Researcher: The target is an NFACT family protein from Streptococcus, possibly a single domain of it.

Target sequence: MSFDGFFLHYLTQELRQQILYGRIQKVNQPFERELVLTIRNNRQNYKLLLSAHPVFGRVQVTKAEFQNPQNPNTYTMIMRKYLQGAVIEDLQQIENDRILELTISNKNEIGDQIKVTLMVEIMGKHSNIILLDKAEGKIIESIKHVGFSQNSYRTILPLS

Starting minibinder: SERETVRAIIRMLDRNPEKGLAAAYQFIFEAEGVSYDSRRAIMKAIDKKDPEKLKEHLRKLLQ

Backbone model:
């Protein structure tokens, strides 16, 4: 079954019922291009797979249990910093494209609200999972780093 | 059952490797009774597009 914009439309409506206003409790990266969020909502835990796999990329709820490697990589540490403990304020498909955006709010150590966008692009070999700060106009981190020569319209580099 | 799903994926890999790889990818995110190490080995075989190695790991789940 192909993962297309039509399928994403109906999936997004189902996910909004399950996880909108839920709290992210865990952030795991079980494989190179896959991120799994454990979300508490409706007195249940949902595990949301976000996959930027170039062939099989998708979004789905999973029941599988995963462990990260004992030494998490930089991507996982940054994603945990922004997403763990955060609330999913909104979840939308962008137009009719294969793009899902989660609007996520958290608080920093001094209590200031921070808002980030988690953008999931299911675009074959160009698939990606990107953490954005839209207010500052910057990319915080992406699961796949695209070099300048690979994307003449868009270069995704971490802003650390 | 998960065992019948594994057998079906193995048969699918023999008939159509691309469909078998896709089914295996879905299986590692849907199966409940598979260890992380097994999922990791299966995922590695999927990423290398290696149907024979993938079948090797899937057959271990039936033993």
């Amino acid at each position: 079954m192909s993962f297309d914009g039509f399928f994403l439309h109906y999936l997004t409506q189902e996910l909004r019922q399950q996880i909108l206003y839920g709290r992210i409790q865990k952030v795991n990266q079980p494989f190179e291009r896959e991120l799994v969020l454990t979300i508490r909502n409706n007195r249940q835990n949902y595990k949301l797979l976000l996959s930027a796999h170039p062939v099989f990329g998708r979004v789905q709820v999973t029941k599988a249990e995963f462990q990260n490697p004992q030494n998490p990589n930089t991507y996982t540490m940054i994603m945990r910093k922004y997403l763990q403990g955060a609330v999913i304020e909104d979840l939308q498909q962008i137009e009719n494209d294969r793009i899902l955006e989660l609007t996520i709010s958290n608080k920093n150590e001094i209590g200031d609200q921070i808002k980030v966008t988690l953008m999931v692009e299911i675009m074959g070999k160009h698939s990606n999972i990107i953490l954005l700060d839209k207010a500052e106009g910057k990319i915080i981190e992406s699961i796949k780093h695209v070099g300048f020569s690979q994307n003449s319209y868009r270069t995704i580099l971490p802003l650390s | 059952s998960e065992r019948e799903t594994v057998r079906a994926i193995i048969r699918m890999l023999d008939r159509n490797p691309e469909k078998g790889l896709a089914a295996a990818y879905q299986f590692i995110f849907e199966a409940e009774g598979v260890s992380y190490d097994s999922r990791r080995a299966i995922m590695k075989a999927i990423d290398k597009k290696d149907p024979e190695k993938l079948k090797e790991h899937l057959r271990k789940l039936l033993q």

Where does the binder sit?

Modeller: On a patch of strands and loops. All structures and binding changes here are computed, with no measurement to confirm them. The binder's second helix faces the target's strand residues Glu34, Leu49, Ser51 and Arg58. Its second and third helices both meet the target's loops, including Phe31, His53, Phe56 and Phe66.

Researcher: What happens with Tyr25 to Asp plus Asp47 to Gln?

Modeller: The mutant scores far below the starting design, our incumbent. Tyr25, on helix 2, hydrogen-bonds to the target's Glu34 and Ser51 and lies against Glu34, His53, Phe56 and Arg58. Asp47, on helix 3, forms a salt bridge with target Arg33 and a hydrogen bond with His53. The mutant cannot be placed reliably, and the two edits' effects are entangled.

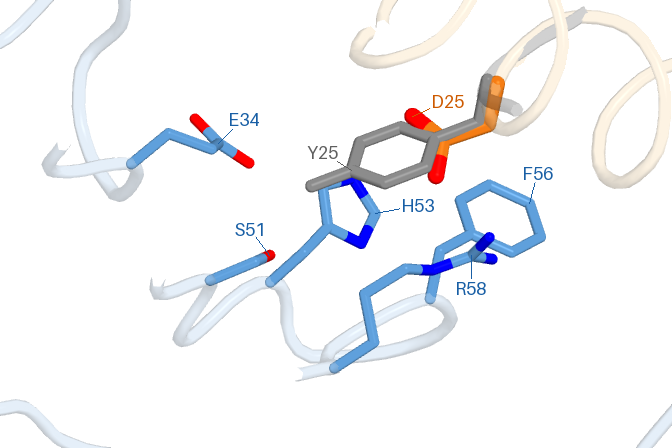
Tyr25 to Asp is laid onto the incumbent's pose near target Glu34 and Ser51, with the old side chain gray, the new orange and target residues blue. Only one of the repeated predictions is pictured each time, with dashes for its possible hydrogen bonds; the text counts only contacts that most of the models share.

Researcher: And Tyr25 to Asn alone?

Modeller: It is predicted to be severely damaging, and no dependable binding mode emerges. Asparagine can hydrogen-bond, but probably lacks the reach and broad surface of tyrosine.

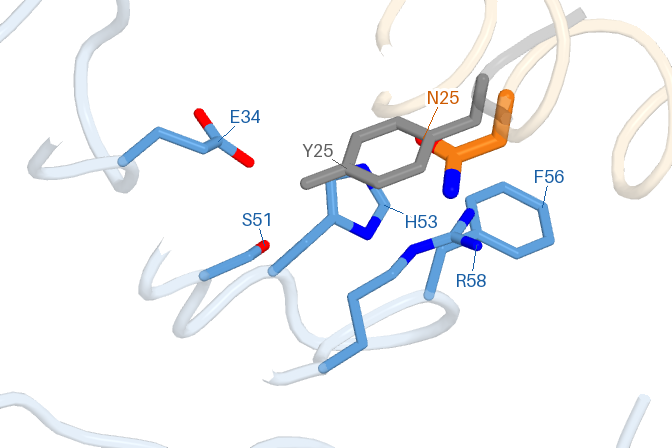
Tyr25 to Asn is shown with target Glu34, Ser51, His53, Phe56 and Arg58.

Researcher: What about Tyr25 to Asp with Phe29 to Tyr?

Modeller: That pair badly underperforms in silico. Phe29, on helix 2, nestles among the target's Phe31, Glu34, Leu49 and Phe66, with a backbone hydrogen bond to Thr62. The mutant's placement is uncertain. Losing Tyr25 could account for the drop, so we learn little about tyrosine at 29.

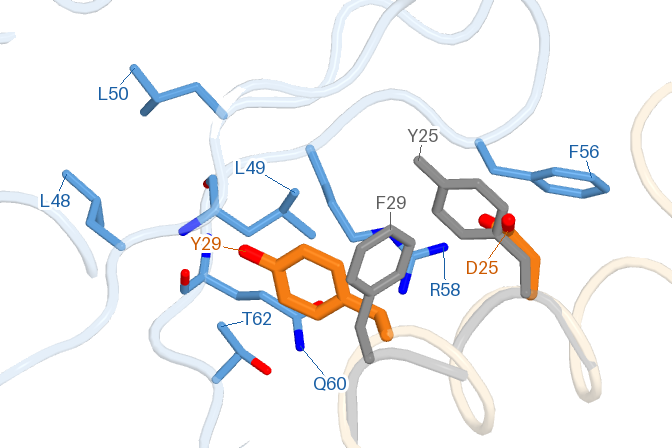
Phe29 to Tyr and Tyr25 to Asp are overlaid on the incumbent's pose near target Leu49, Phe56 and Arg58.

Researcher: Arg40 to Trp with Met43 to Lys?

Modeller: These helix 3 edits are predicted to be tolerated, with no gain, so the incumbent stays. Trp40 rests on target Phe31, which arginine only grazes. Lys43 keeps methionine's contact with that ring and adds a salt bridge to target Glu34. Binder Tyr36 gains contact with target Gln67 but loses its hydrogen bond to the Pro30 backbone, and binder Ile28 loses its packing against Phe31. Gains and losses may cancel.

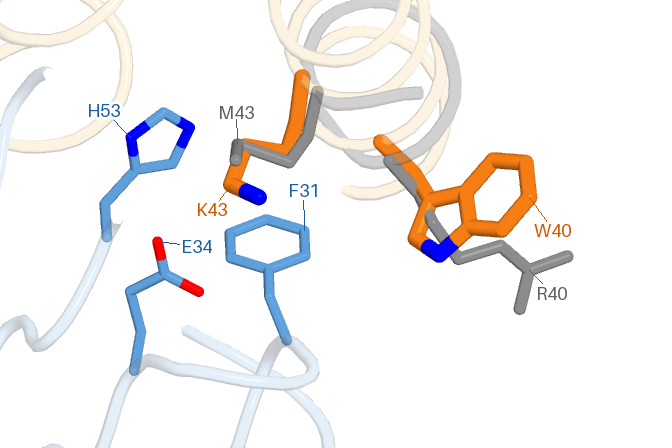
Met43 to Lys and Arg40 to Trp appear with target Phe31, Glu34 and His53.

Researcher: How does Tyr25 to Thr fare?

Modeller: It is expected to reduce affinity sharply, and yields no trustworthy pose. Threonine keeps a hydroxyl, but presumably holds it too near the backbone to reach target Glu34 and Ser51.

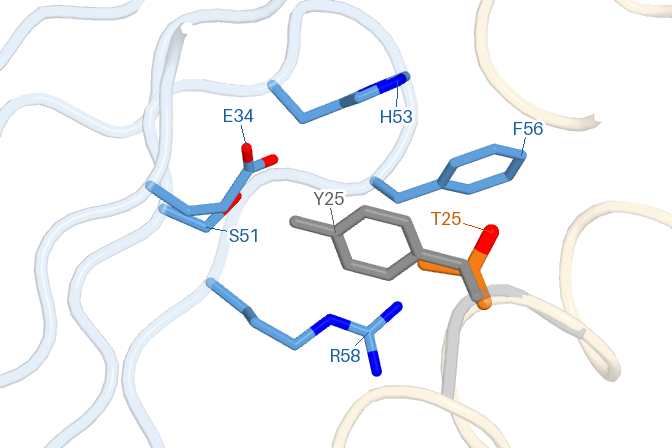
Tyr25 to Thr is overlaid on the incumbent's pose beside target Glu34 and Ser51.

Researcher: Glu32 to Arg together with Arg40 to Asn?

Modeller: This scores below the incumbent. Binder loop residue 32 still touches target Lys63, and residue 40 still only skims Phe31. Putting a positive charge beside lysine may be unfavorable, though neither edit is isolated.

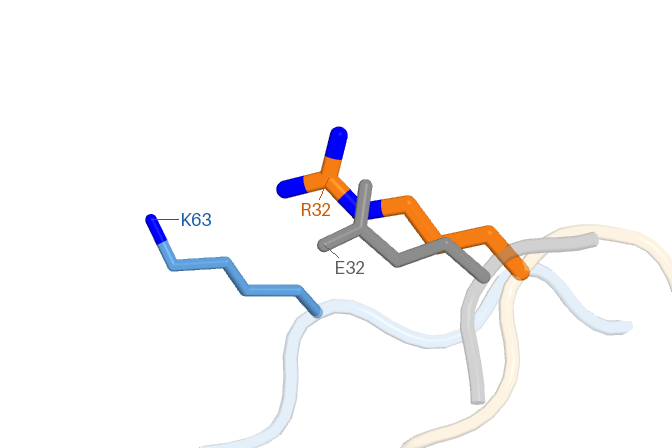
Glu32 to Arg is shown beside target Lys63.

Researcher: And Tyr25 to His?

Modeller: It is predicted to diminish binding, though less than asparagine or threonine there. An aromatic ring might preserve some packing against target His53 and Phe56, but without a reliable pose that is conjecture.

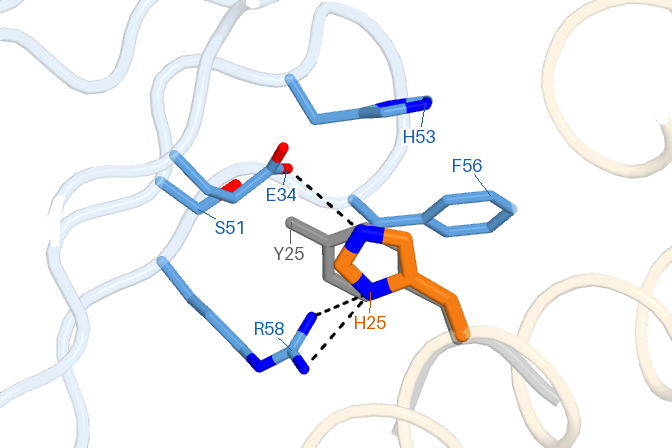
Tyr25 to His appears with target Glu34, Ser51, His53, Phe56 and Arg58.

Researcher: What does Asp47 to Tyr do?

Modeller: It scores about level with the incumbent and is not kept. The salt bridge and His53 hydrogen bond give way to hydrogen bonds with the target's Arg33 backbone and Glu34, plus packing against both residues and His53. Binder Leu21 also meets target Phe56. A busier interface need not mean better predicted binding.

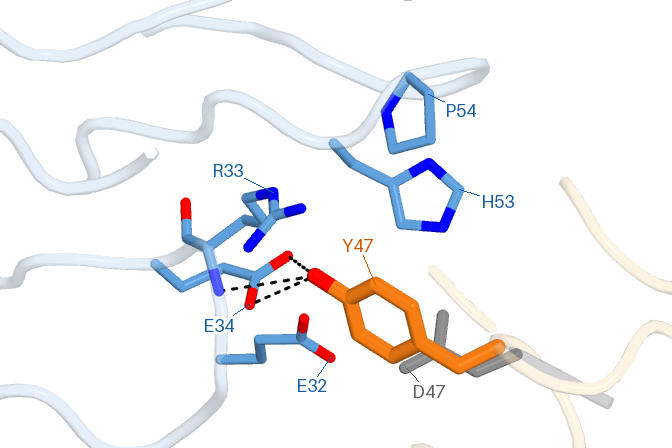
Asp47 to Tyr is shown with target Arg33, Glu34 and His53.

Researcher: And Asp47 to Asn?

Modeller: That is predicted to be advantageous, and the mutant becomes the incumbent. Asn47 keeps the hydrogen bond to target His53 while losing the Arg33 salt bridge, so contacts alone do not explain the gain. Perhaps a small neutral group suits a spot near target Glu34. Neutrality alone seems insufficient, given the tyrosine result.

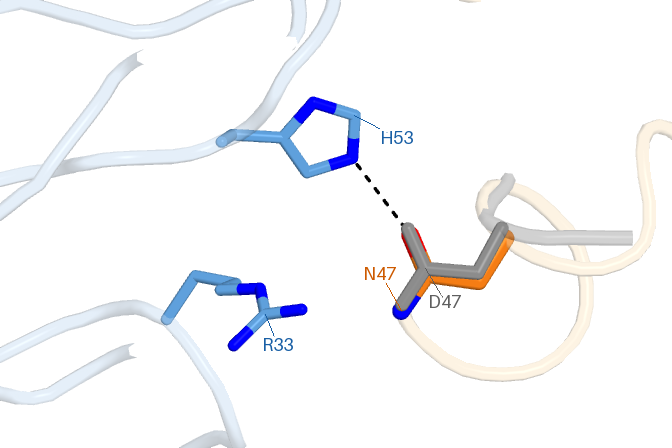
Asp47 to Asn appears beside target Arg33 and His53.

Researcher: What about Tyr25 to Asn on this background?

Modeller: It scores far below the new incumbent, again with no credible placement. Asn47 apparently cannot compensate for losing tyrosine's packing and its bonds to target Glu34 and Ser51.

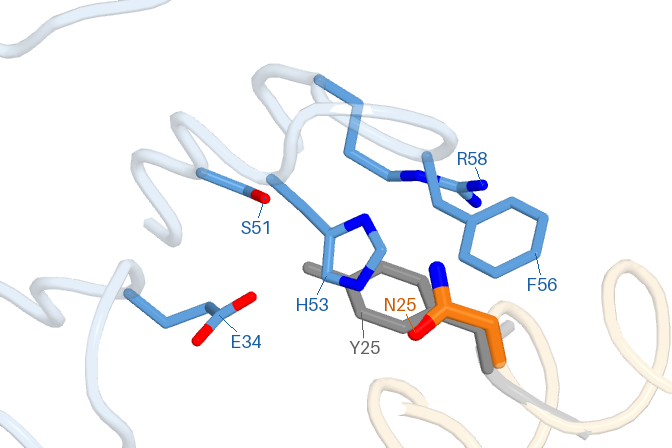
Tyr25 to Asn is overlaid on the incumbent's pose near target Glu34, Ser51 and Phe56.

Researcher: Phe29 to Met with Arg40 to Lys?

Modeller: The pair is expected to enhance affinity, and both edits carry forward. Met29 retains phenylalanine's partners, including the backbone bond to target Thr62, while Lys40, like arginine, only brushes Phe31. Binder Glu30 gains a hydrogen bond to target Gln60, and binder Arg39 now leans on Phe31. Flexible methionine may let the helices settle better, but the credit cannot be divided.

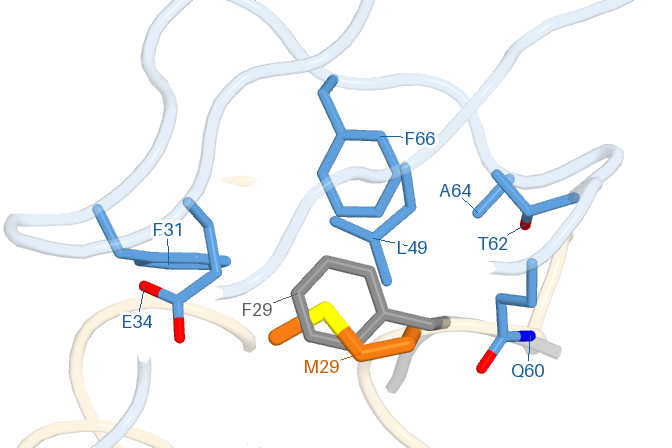
Phe29 to Met is shown among target Phe31, Glu34, Leu49, Thr62 and Phe66.

Researcher: Met29 to Ala plus Tyr36 to Arg?

Modeller: This is predicted to be highly damaging, leaving no convincing pose. Alanine would probably leave a gap where methionine meets the target's hydrophobic side chains. In the incumbent, Tyr36 on helix 3 lies against target Pro30 and Gln67 and hydrogen-bonds to their backbones, which arginine may not reproduce. Either loss could be responsible.

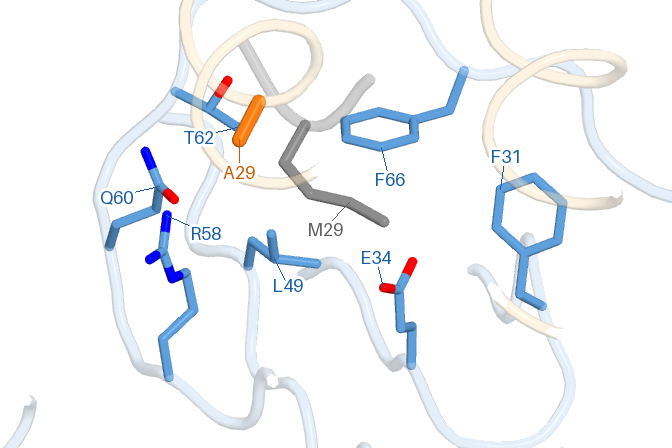
Met29 to Ala appears with target Phe31, Leu49 and Phe66.

Researcher: How about Ala31 to Trp?

Modeller: It underperforms in silico. At this binder loop position, both side chains make only marginal contact with target Ala64, so the contacts offer no explanation.

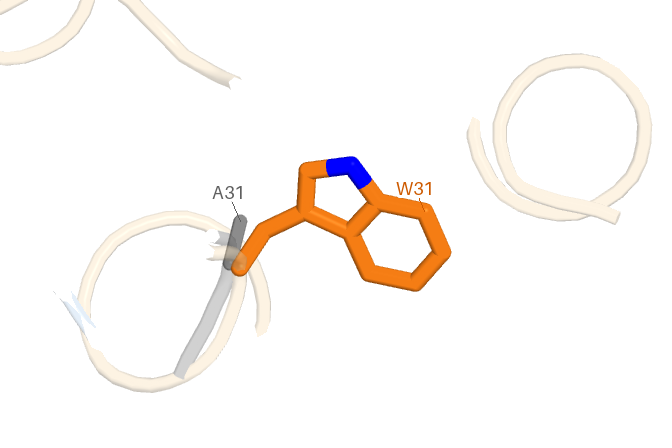
Ala31 to Trp is shown with no target residue close enough to draw.

Researcher: And Glu32 to Trp?

Modeller: Predicted binding diminishes greatly. Glutamate sits against target Lys63, whereas tryptophan hardly reaches it. Together with the arginine mutant, this suggests that an acidic side chain suits the lysine's surroundings, although no salt bridge is modelled.

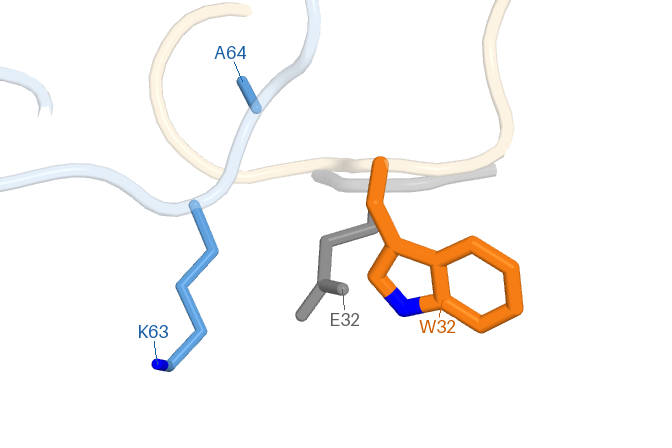
Glu32 to Trp appears beside target Lys63 and Ala64.

Researcher: Arg39 to His with Met43 to Leu?

Modeller: The mutant scores far below the incumbent and cannot be positioned with confidence. On helix 3, Arg39 lies against target Phe31 and Phe66, and Met43 against Phe31. The shorter replacements may fit those rings poorly, but either edit could dominate.

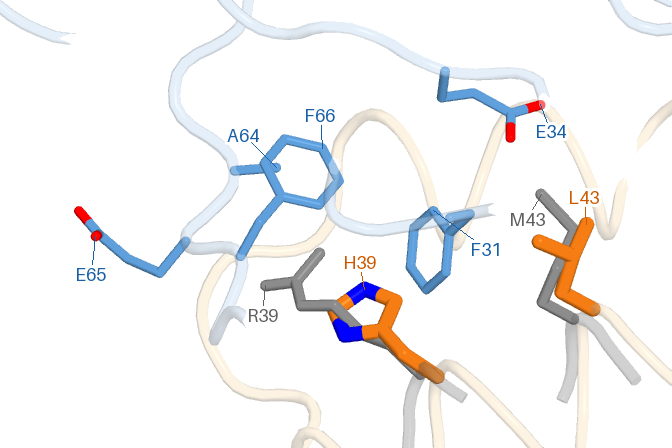
Arg39 to His and Met43 to Leu are shown with target Phe31, Glu34 and Phe66.

Researcher: What does Ile28 to Val do?

Modeller: It is predicted to boost binding and is kept. In the incumbent, Ile28 on helix 2 only grazes target Phe31 and Phe66, while Val28 sits against Phe31. Trimming the side chain may allow a closer fit.

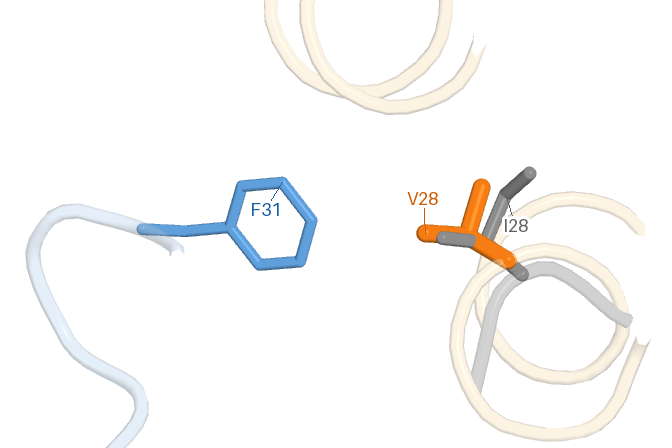
Ile28 to Val appears beside target Phe31.

Researcher: Which design is best overall?

Modeller: The one combining Ile28 to Val, Phe29 to Met, Arg40 to Lys and Asp47 to Asn. It far outperforms the start in silico, with a confidently predicted interface.

Its sequence: SERETVRAIIRMLDRNPEKGLAAAYQFVMEAEGVSYDSRKAIMKAINKKDPEKLKEHLRKLLQ

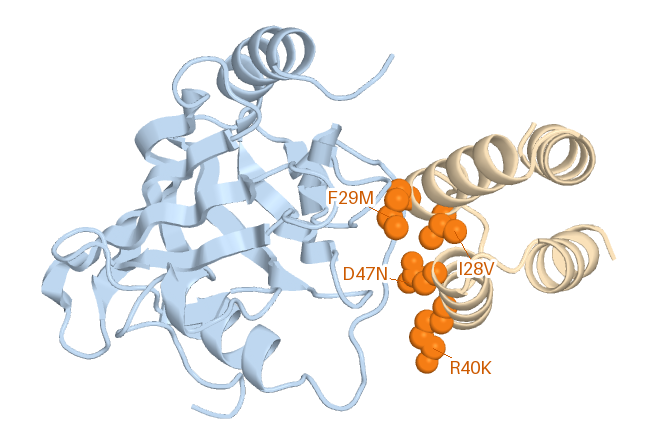
The final complex shows the target in pale blue, the binder in pale orange and the changed side chains as orange spheres.

Researcher: So what does this target want from a binder?

Modeller: The predictions favor tyrosine at binder position 25, combining ring packing with hydrogen bonds to target Glu34 and Ser51. They favor a sizeable hydrophobic residue at 29, such as methionine, and compact valine at 28, both against target Phe31. Small, neutral asparagine suits 47, beside target His53, and glutamate suits 32, beside target Lys63. Binder Tyr36 and long side chains at 39 and 43 look worth keeping, though that evidence, like that for 29, comes from paired edits. The predictions argue against short polar residues or histidine at 25, tryptophan at loop positions 31 and 32, and possibly positive charge at 32.